# Mutating a nanobody against a Vitreoscilla LprI-like protein

The target was the lysozyme inhibitor LprI-like N-terminal domain-containing protein from Vitreoscilla.

Target sequence: MKFTSVWFIGALMTISAVAYTQPTYDPECYAKAQYAQDAQRCNQIRHQHFDRILNQSYQALLKKQSKTGQKSLRQIQRAWLQERDDVCHELVAKAVVSAGQIGDACFADWTEERALTMRVWLQKNKRF

Starting nanobody, numbered sequentially along the chain: QVQLVESGGGSVQAGGSLRLSCAASGSISDIRYMGWFRQAPGKEREGVAALRKKYGVTYYANSVKGRFTVSLDNAKNTVYLQMNSLKPEDTALYYCAAVRYAFGRPLDPSDYDYWGQGTQVTVSA

The predicted pose of the binder on its target:
């Protein structure tokens, strides 16, 4: 079973910033990478960064929905999480080399894209 | 901004095949999803097939699974719809559509921002 940002949103907490000492994602991370493990670290930090943005935007978007719209949005997001997990794990399972780097990049790419999508939906007051 | 031009429509007999093309141009480097939609007279526009450009994920309406195939030529910025085993109920105006940030529902026309003018497909009994 894969744990997702939707799963942690089930705690129903208000989004309060708790400062972590973890590195902040730098958009220039990849340009500063000297070795392969530096790029993989960039993927991991990017994934964590956009996972936080995704969760924040998702909770804000839910608050703007009717009860029926919340049900629809939860179903849509749950389906997306499953799709991301299926695609990224299939890529890892088929990888001949660098499976960890392929997986980390896939999760980071999918999560970033979804976070940006949620921001646009929030800005447009999209109803579900 | 983004222009989408469909081609390849026409008239065929039931059981026949057609291949639709949608050439994309303009500010397209960050278009992430493209799809095919259709509208028959008196009906609402419905999703037929869609594709996510990165990772190659495809989506199909149940009515066309196994008969239609969506594909992408990145070098030509062109998405295709191969339509096989055509039926009279496939008769419709077919539209290409695109969006930069993803949809909630891949075959929902309300999730797409850019649209072509359409190409007619007519399937006779």
């Amino acid at each position: 079973m894969k744990f997702t940002s939707v799963w942690f949103i089930g705690a129903l907490m208000t989004i309060s910033a708790v400062a972590y000492t973890q590195p902040t994602y730098d958009p220039e991370c990849y340009a500063k990478a000297q070795y392969a493990q530096d790029a993989q670290r960039c993927n991991q930090i990017r994934h964590q960064h956009f996972d936080r943005i995704l969760n924040q935007s998702y909770q804000a978007l839910l608050k703007k929905q009717s009860k029926t719209g919340q049900k629809s949005l939860r179903q849509i997001q749950r389906a997306w999480l499953q799709e991301r997990d299926d695609v990224c794990h299939e890529l890892v399972a088929k990888a001949v080399v660098s499976a960890g780097q392929i997986g980390d990049a896939c999760f980071a790419d999918w999560t970033e894209e979804r976070a940006l999508t949620m921001r646009v939906w929030l800005q447009k007051n999209k109803r579900f | 901004q983004v222009q989408l031009v469909e081609s390849g429509g026409g008239s065929v007999q039931a059981g026949g095949s057609l291949r639709l093309s949608c050439a994309a141009s303009g500010s397209i480097s960050d278009i992430r999803y493209m799809g095919w939609f259709r509208q028959a007279p008196g009906k609402e526009r419905e999703g037929v097939a869609a594709l996510r450009k990165k990772y190659g994920v495809t989506y199909y309406a149940n009515s066309v699974k196994g008969r239609f195939t969506v594909s992408l030529d990145n070098a030509k910025n062109t998405v295709y719809l191969q339509m096989n085993s055509l039926k009279p109920e496939d008769t419709a105006l077919y539209y290409c559509a695109a969006v930069r940030y993803a949809f909630g529902r891949p075959l929902d026309p309300s999730d797409y921002d850019y649209w072509g003018q359409g190409t007619q497909v007519t399937v006779s009994a």

All structures and binding changes here were predicted by computation, and none was confirmed by measurement.

Round 1. Mutating the nanobody from R to I at position 32 (CDR1) and K to R at 54 (CDR2) was predicted to spare affinity. I32 still packed against target E113 but lost the salt bridge, while R54 kept the bridge to target D109 and added packing. The pose shifted, with gains and losses elsewhere that may have cancelled. The starting design stayed.

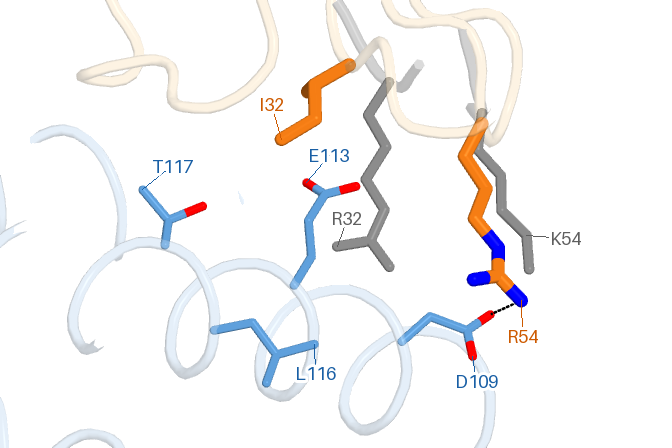
R to I at 32 and K to R at 54 near target D109 and E113, with old side chains gray, new ones orange and target residues blue. Only one of the repeated predictions is pictured each time, with dashes for its possible hydrogen bonds; the text goes by what most predictions agree on, which may be fewer bonds.

Round 2. Next came R to I at 52 and Y to L at 55 (both CDR2), with A to I at 102 (CDR3). The prediction was greatly reduced binding. No reliable pose emerged, but the mutations removed R52's salt bridge to target E113 and the Y55 ring, which had lain against target V87, L91, C106, D109 and W110. Either loss could have mattered.

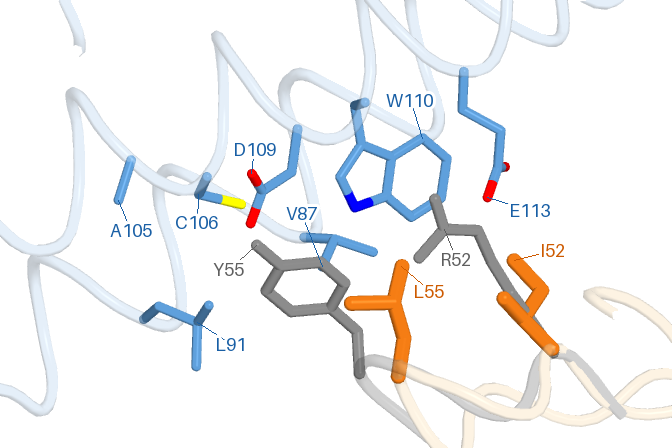
Y to L at 55 and R to I at 52, laid onto the earlier pose, near target L91, W110 and E113.

Round 3. With R to V at 32 and, in CDR3, Y to V at 101, G to A at 104 and R to D at 105, predicted affinity fell. R32 had paired with target E113, Y101 had covered target L116, T117 and V120, and R105 had rested on target I76. The variant could not be placed confidently, so the cause remained unclear.

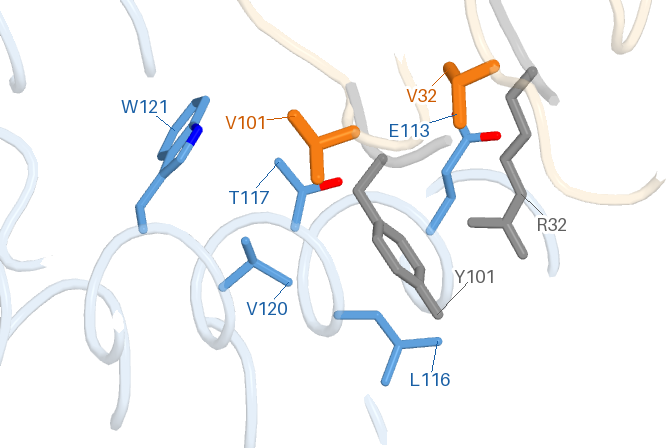
Y to V at 101 and R to V at 32, with target E113, L116, T117 and V120.

Round 4. Three CDR3 mutations, Y to V at 101, A to G at 102 and D to E at 111, greatly strengthened predicted binding. V101 retained target T117 and V120 but released L116. G102 kept the backbone hydrogen bond to target T117, and E111 kept the salt bridge to target K126. No new contact explained the gain, though smaller side chains may have seated the loop more comfortably against the helix. This became the best design so far.

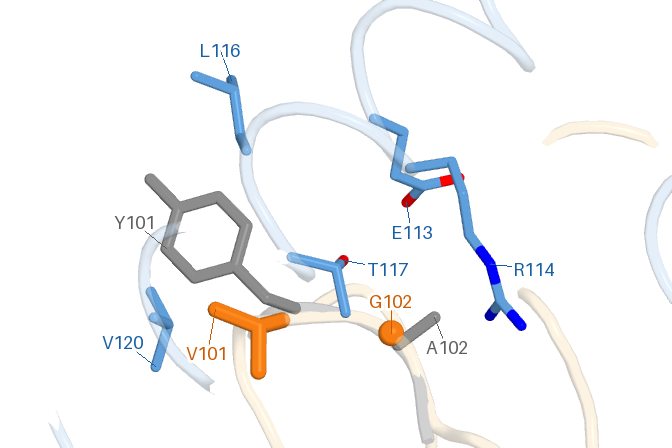
Y to V at 101 and A to G at 102 beside target L116, T117 and V120.

Round 5. Mutating R to F at 52, K to P at 54, G to R at 102 and F to P at 103 severely compromised predicted affinity. No dependable pose was found. The salt bridges from positions 52 and 54 to target E113 and D109 were no longer possible. Proline, which lacks an amide hydrogen, may also have disturbed the backbone hydrogen bond from 103 to target R114.

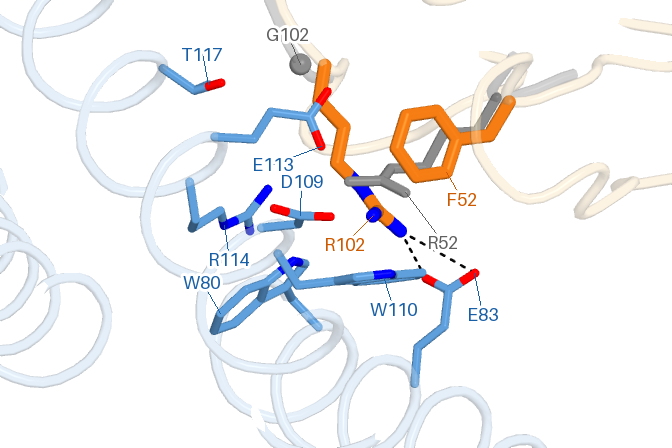
G to R at 102 and R to F at 52, with target W110, E113, R114 and T117.

Round 6. This round tried R to E at 32, R to Y at 52, G to K at 102 and S to D at 110 (CDR3). Predicted binding dropped sharply. The pose was uncertain, but both arginines that had paired with target E113 were gone, and one replacement could have repelled it. The nanobody's S110 had made no lasting contact.

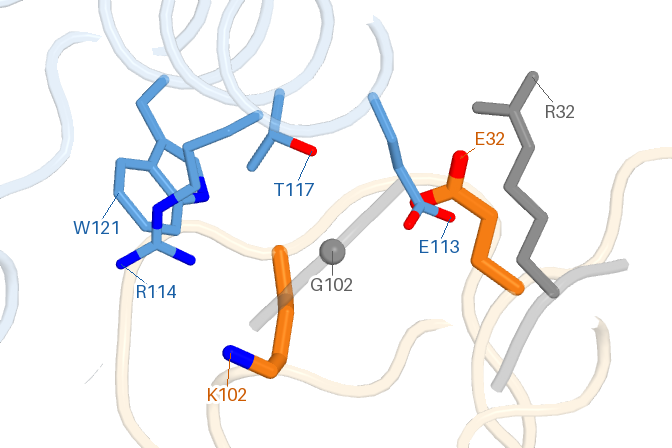
G to K at 102 and R to E at 32, laid onto the earlier pose, near target E113 and T117.

Round 7. For K to G at 54, G to Y at 102 and D to N at 113 (CDR3), predicted affinity fell steeply, and no trustworthy pose formed. Glycine could not replace K54's salt bridge to target D109, and a ring at 102 may have crowded the backbone's approach to target T117. The nanobody's D113 had only grazed target K124.

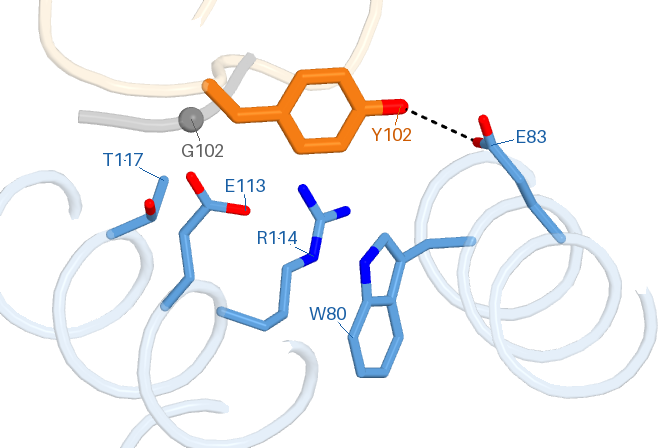
G to Y at 102, with target E113, R114 and T117.

Round 8. F to M at 103 and R to T at 105 greatly weakened predicted binding. M103 preserved the backbone hydrogen bond to target R114, but T105 no longer reached target I76. Elsewhere, R32's bridge to target E113 and V101's packing on target V120 disappeared, while contacts with target V87 and W121 formed. These mixed changes did not clearly explain so large a drop.

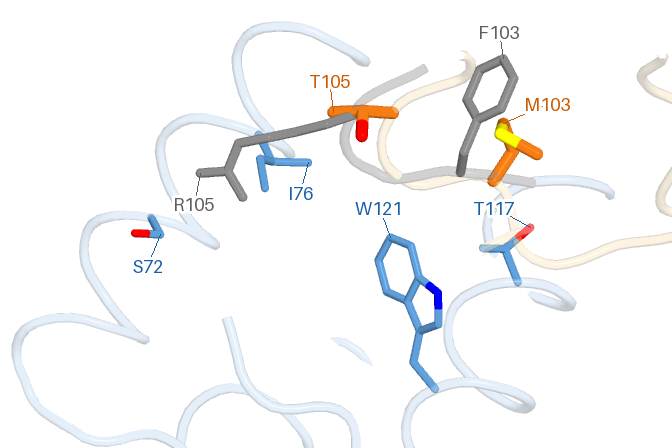
F to M at 103 and R to T at 105, with target I76, T117 and W121.

Round 9. Mutating R to M at 32, V to R at 57 (CDR2) and G to R at 104 compromised predicted affinity. M32 packed on target E113 without a salt bridge, and R57 traded packing on target W110 for a bridge to target E83. R104 filled the space by target I76, W121 and F128 but brought positive charge close to target K126, which lost its bridge to E111. That cost may have outweighed the added packing.

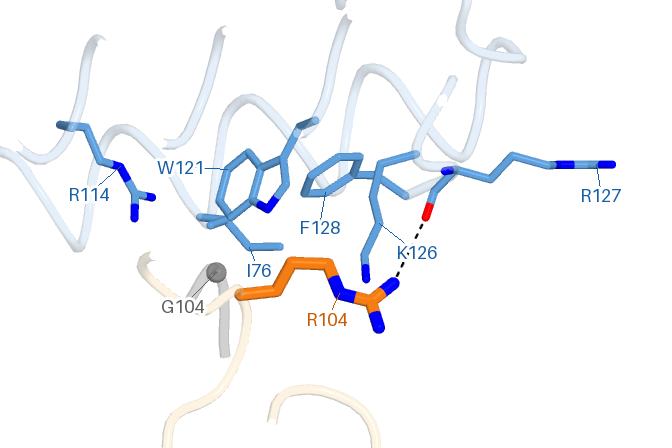
G to R at 104 among target I76, W121, K126 and F128.

Round 10. The next pair was R to I at 52 and V to S at 101. The prediction was much weaker binding, with no convincing pose. Isoleucine could not reproduce arginine's combination of packing on target W110 and pairing with target E113. Serine also offered less nonpolar surface to target T117 and V120.

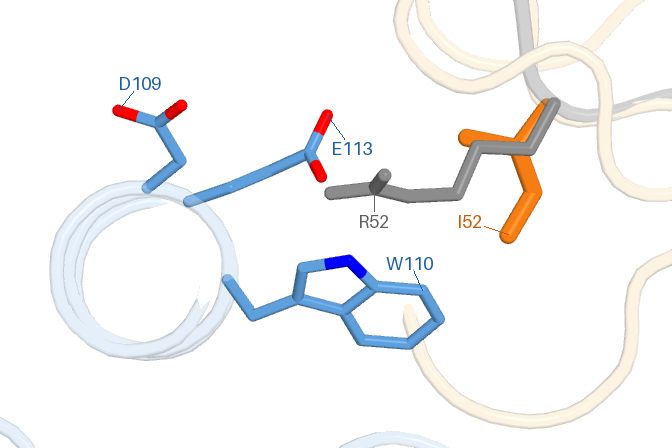
R to I at 52, laid onto the earlier pose, beside target D109, W110 and E113.

Round 11. For Y to F at 33 (CDR1) and G to A at 104, predicted affinity rose. F33 gave up a hydrogen bond to target E113 but still packed against it. Where glycine had only brushed target I76 and W121, alanine packed on both and on F128. A methyl group plausibly suited this nonpolar pocket without disturbing target K126, although the two mutations were not separated. This became the best design so far.

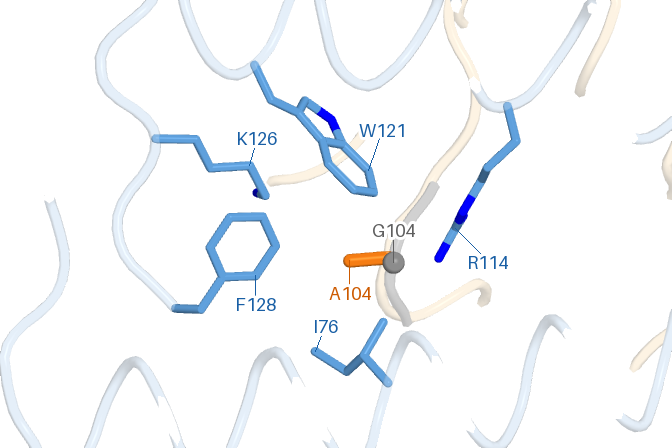
G to A at 104 among target I76, W121 and F128.

Round 12. R to K at 32, F to L at 33, E to R at 111 and D to Y at 113 greatly weakened predicted binding. The complex could not be modelled with confidence. Positions 32 and 33 had both touched target E113, but the likelier problem was the charge reversal at 111, which replaced the partner of target K126 with a like charge.

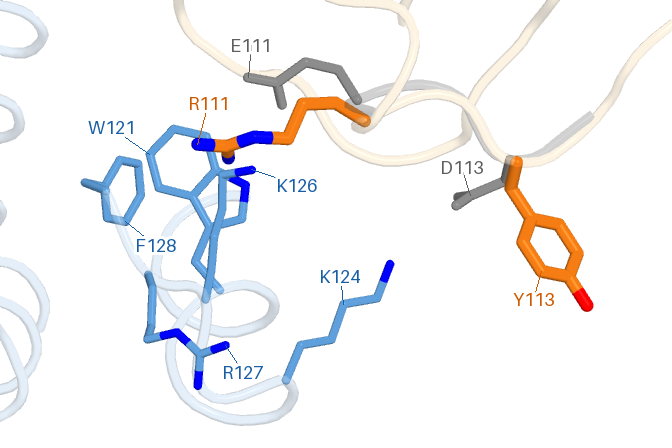
E to R at 111 and D to Y at 113, laid onto the earlier pose, near target K124 and K126.

Round 13. Mutating R to Y at 32 and Y to H at 55 lowered predicted affinity. Y32 hardly reached target E113. H55 still packed on target L91 and W110 but lost C106 and D109, including the hydrogen bond to D109. Histidine was probably too short to span the patch that tyrosine had covered.

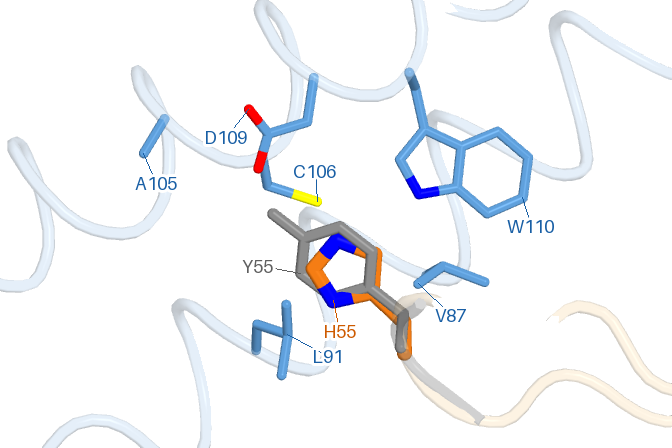
Y to H at 55, with target L91, C106, D109 and W110.

Round 14. This round combined R to I at 32, K to R at 54 and F to L at 103. Predicted binding was essentially unchanged. I32 again gave up the bridge to target E113, R54 added packing on target D109, and L103 kept the backbone hydrogen bond to target R114. R52 gained a bridge to target E83, while F33 left target E113. The round 11 design remained the best so far.

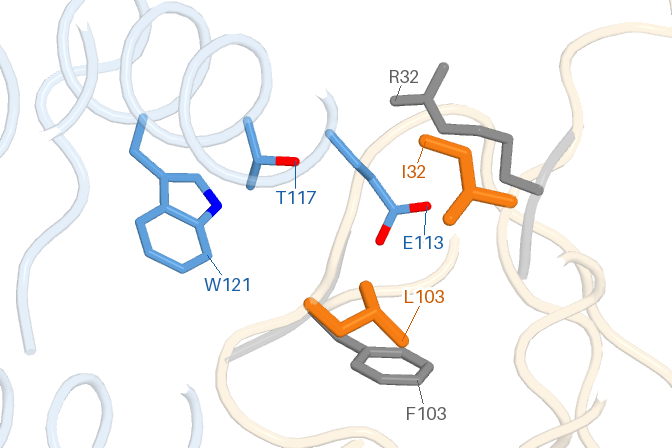
F to L at 103 and R to I at 32, with target E113, T117 and W121.

Round 15. With V to L at 101, G to T at 102 and E to W at 111, predicted affinity fell sharply. L101 and T102 only skimmed target T117, and the backbone hydrogen bond to it was lost. W111 packed on target W121, K126 and F128 but could form no salt bridge, and A104 lost target F128. The added bulk seemed to push CDR3 off the helix.

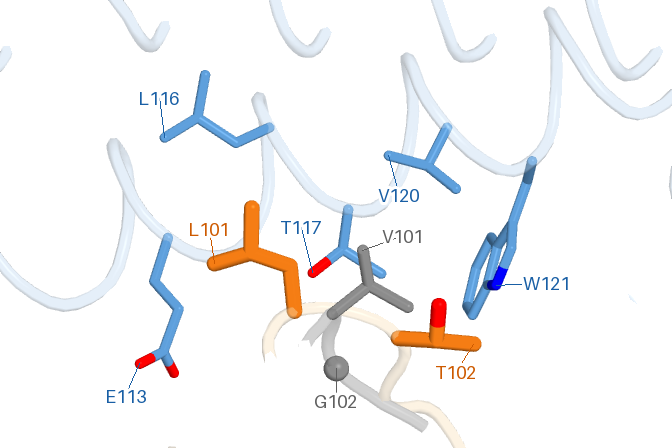
V to L at 101 and G to T at 102 beside target T117, V120 and W121.

Round 16. R to N at 52, V to I at 57 and F to Y at 103 greatly weakened predicted binding. N52 held neither target W110 nor E113, and Y55 shifted away from target L91 and C106. I57 added packing on target E83 and V87, and Y103 hydrogen-bonded to E83, but these gains apparently could not make up for the losses.

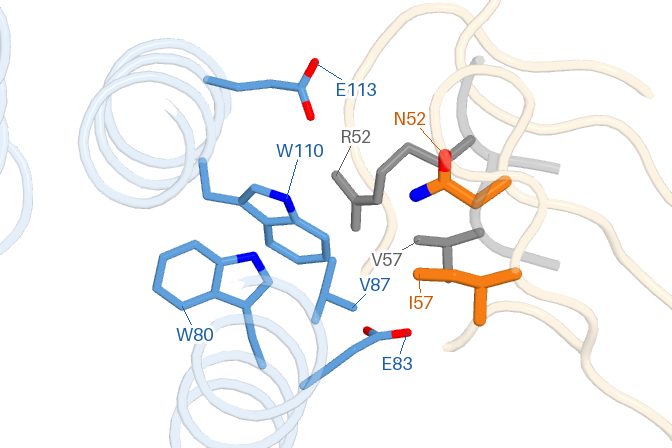
V to I at 57 and R to N at 52, with target E83, V87, W110 and E113.

Round 17. Mutating R to I at 32, K to R at 54, F to L at 103 and P to Y at 106 (CDR3) boosted predicted affinity. The first three made the same contacts as in round 14, where they had been neutral together, so the comparison isolated position 106. Proline had made no stable contact, whereas Y106 packed on target E83 and hydrogen-bonded to it. This probably explained the gain, even though R105 left target I76. The variant became the best design so far.

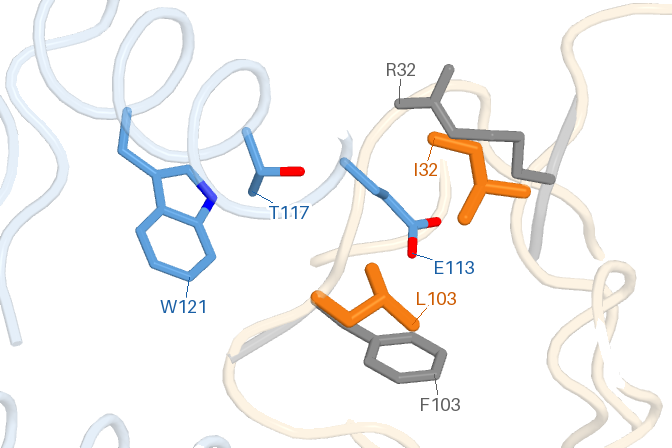
F to L at 103 and R to I at 32, with target E113, T117 and W121.

Round 18. This round tried R to K at 52, R to Y at 54, Y to F at 59 (CDR2) and L to A at 103. Predicted binding was far weaker. K52 preserved arginine's contacts with target W110 and E113, but Y54 lost target D109. F59 lacked the hydroxyl that had bonded to target E83, and A103 lost the backbone hydrogen bond to target R114. Those three polar losses were the likely cause.

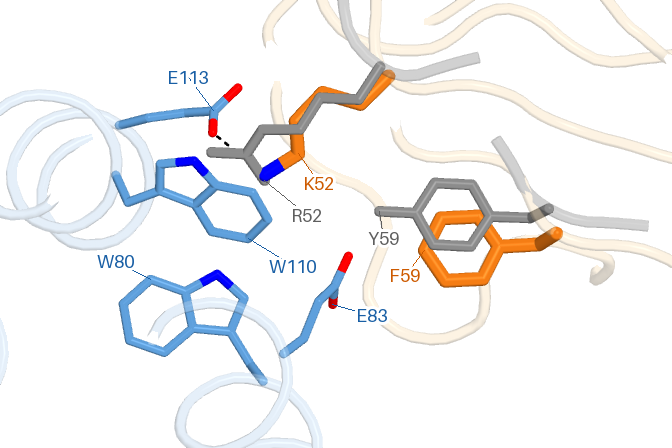
R to K at 52 and Y to F at 59, with target E83, W110 and E113.

The round 17 design was the best overall. It carried the mutations from rounds 4, 11 and 17, had a confidently modelled interface, and was predicted to bind far better than the start.

Final sequence: QVQLVESGGGSVQAGGSLRLSCAASGSISDIIFMGWFRQAPGKEREGVAALRKRYGVTYYANSVKGRFTVSLDNAKNTVYLQMNSLKPEDTALYYCAAVRVGLARYLDPSEYDYWGQGTQVTVSA

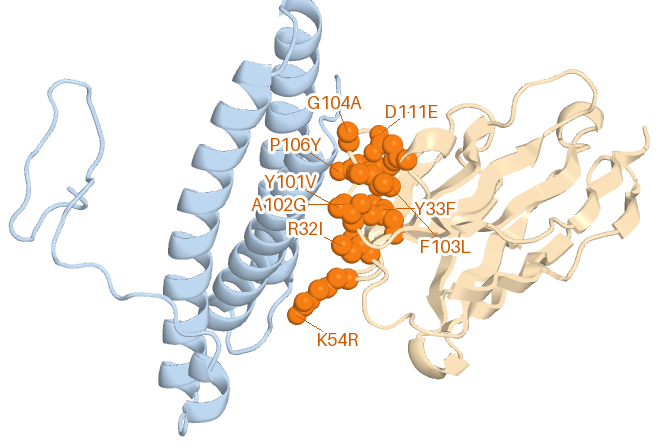
The final complex, with the target pale blue, the nanobody pale orange and the side chains that differ from the start as orange spheres.

Most mutations were tested in groups, so the preferences at single positions are inferences. In CDR2, the predictions favored arginine at 52 against target W110 and E113, lysine or arginine at 54 facing target D109, and tyrosine at 55 across target L91, C106, D109 and W110. Valine at 57 suited target V87 and W110, while tyrosines at 59 and, in CDR3, 106 supplied hydrogen bonds to target E83.

Elsewhere in CDR3, they favored a close fit: valine at 101 on target T117 and V120, glycine at 102, and alanine at 104 against target I76, W121 and F128. Phenylalanine or leucine served at 103, with the backbone at 102 and 103 bonding to target T117 and R114. An acidic residue at 111 paired with target K126. In CDR1, position 32 could do without its salt bridge.

The predictions argued against bulk at 102, uncharged residues at 52 or 54, a smaller side chain at 55, and positive charge near target K126. Extra contacts generally did not pay when established salt bridges or backbone hydrogen bonds were lost along with them.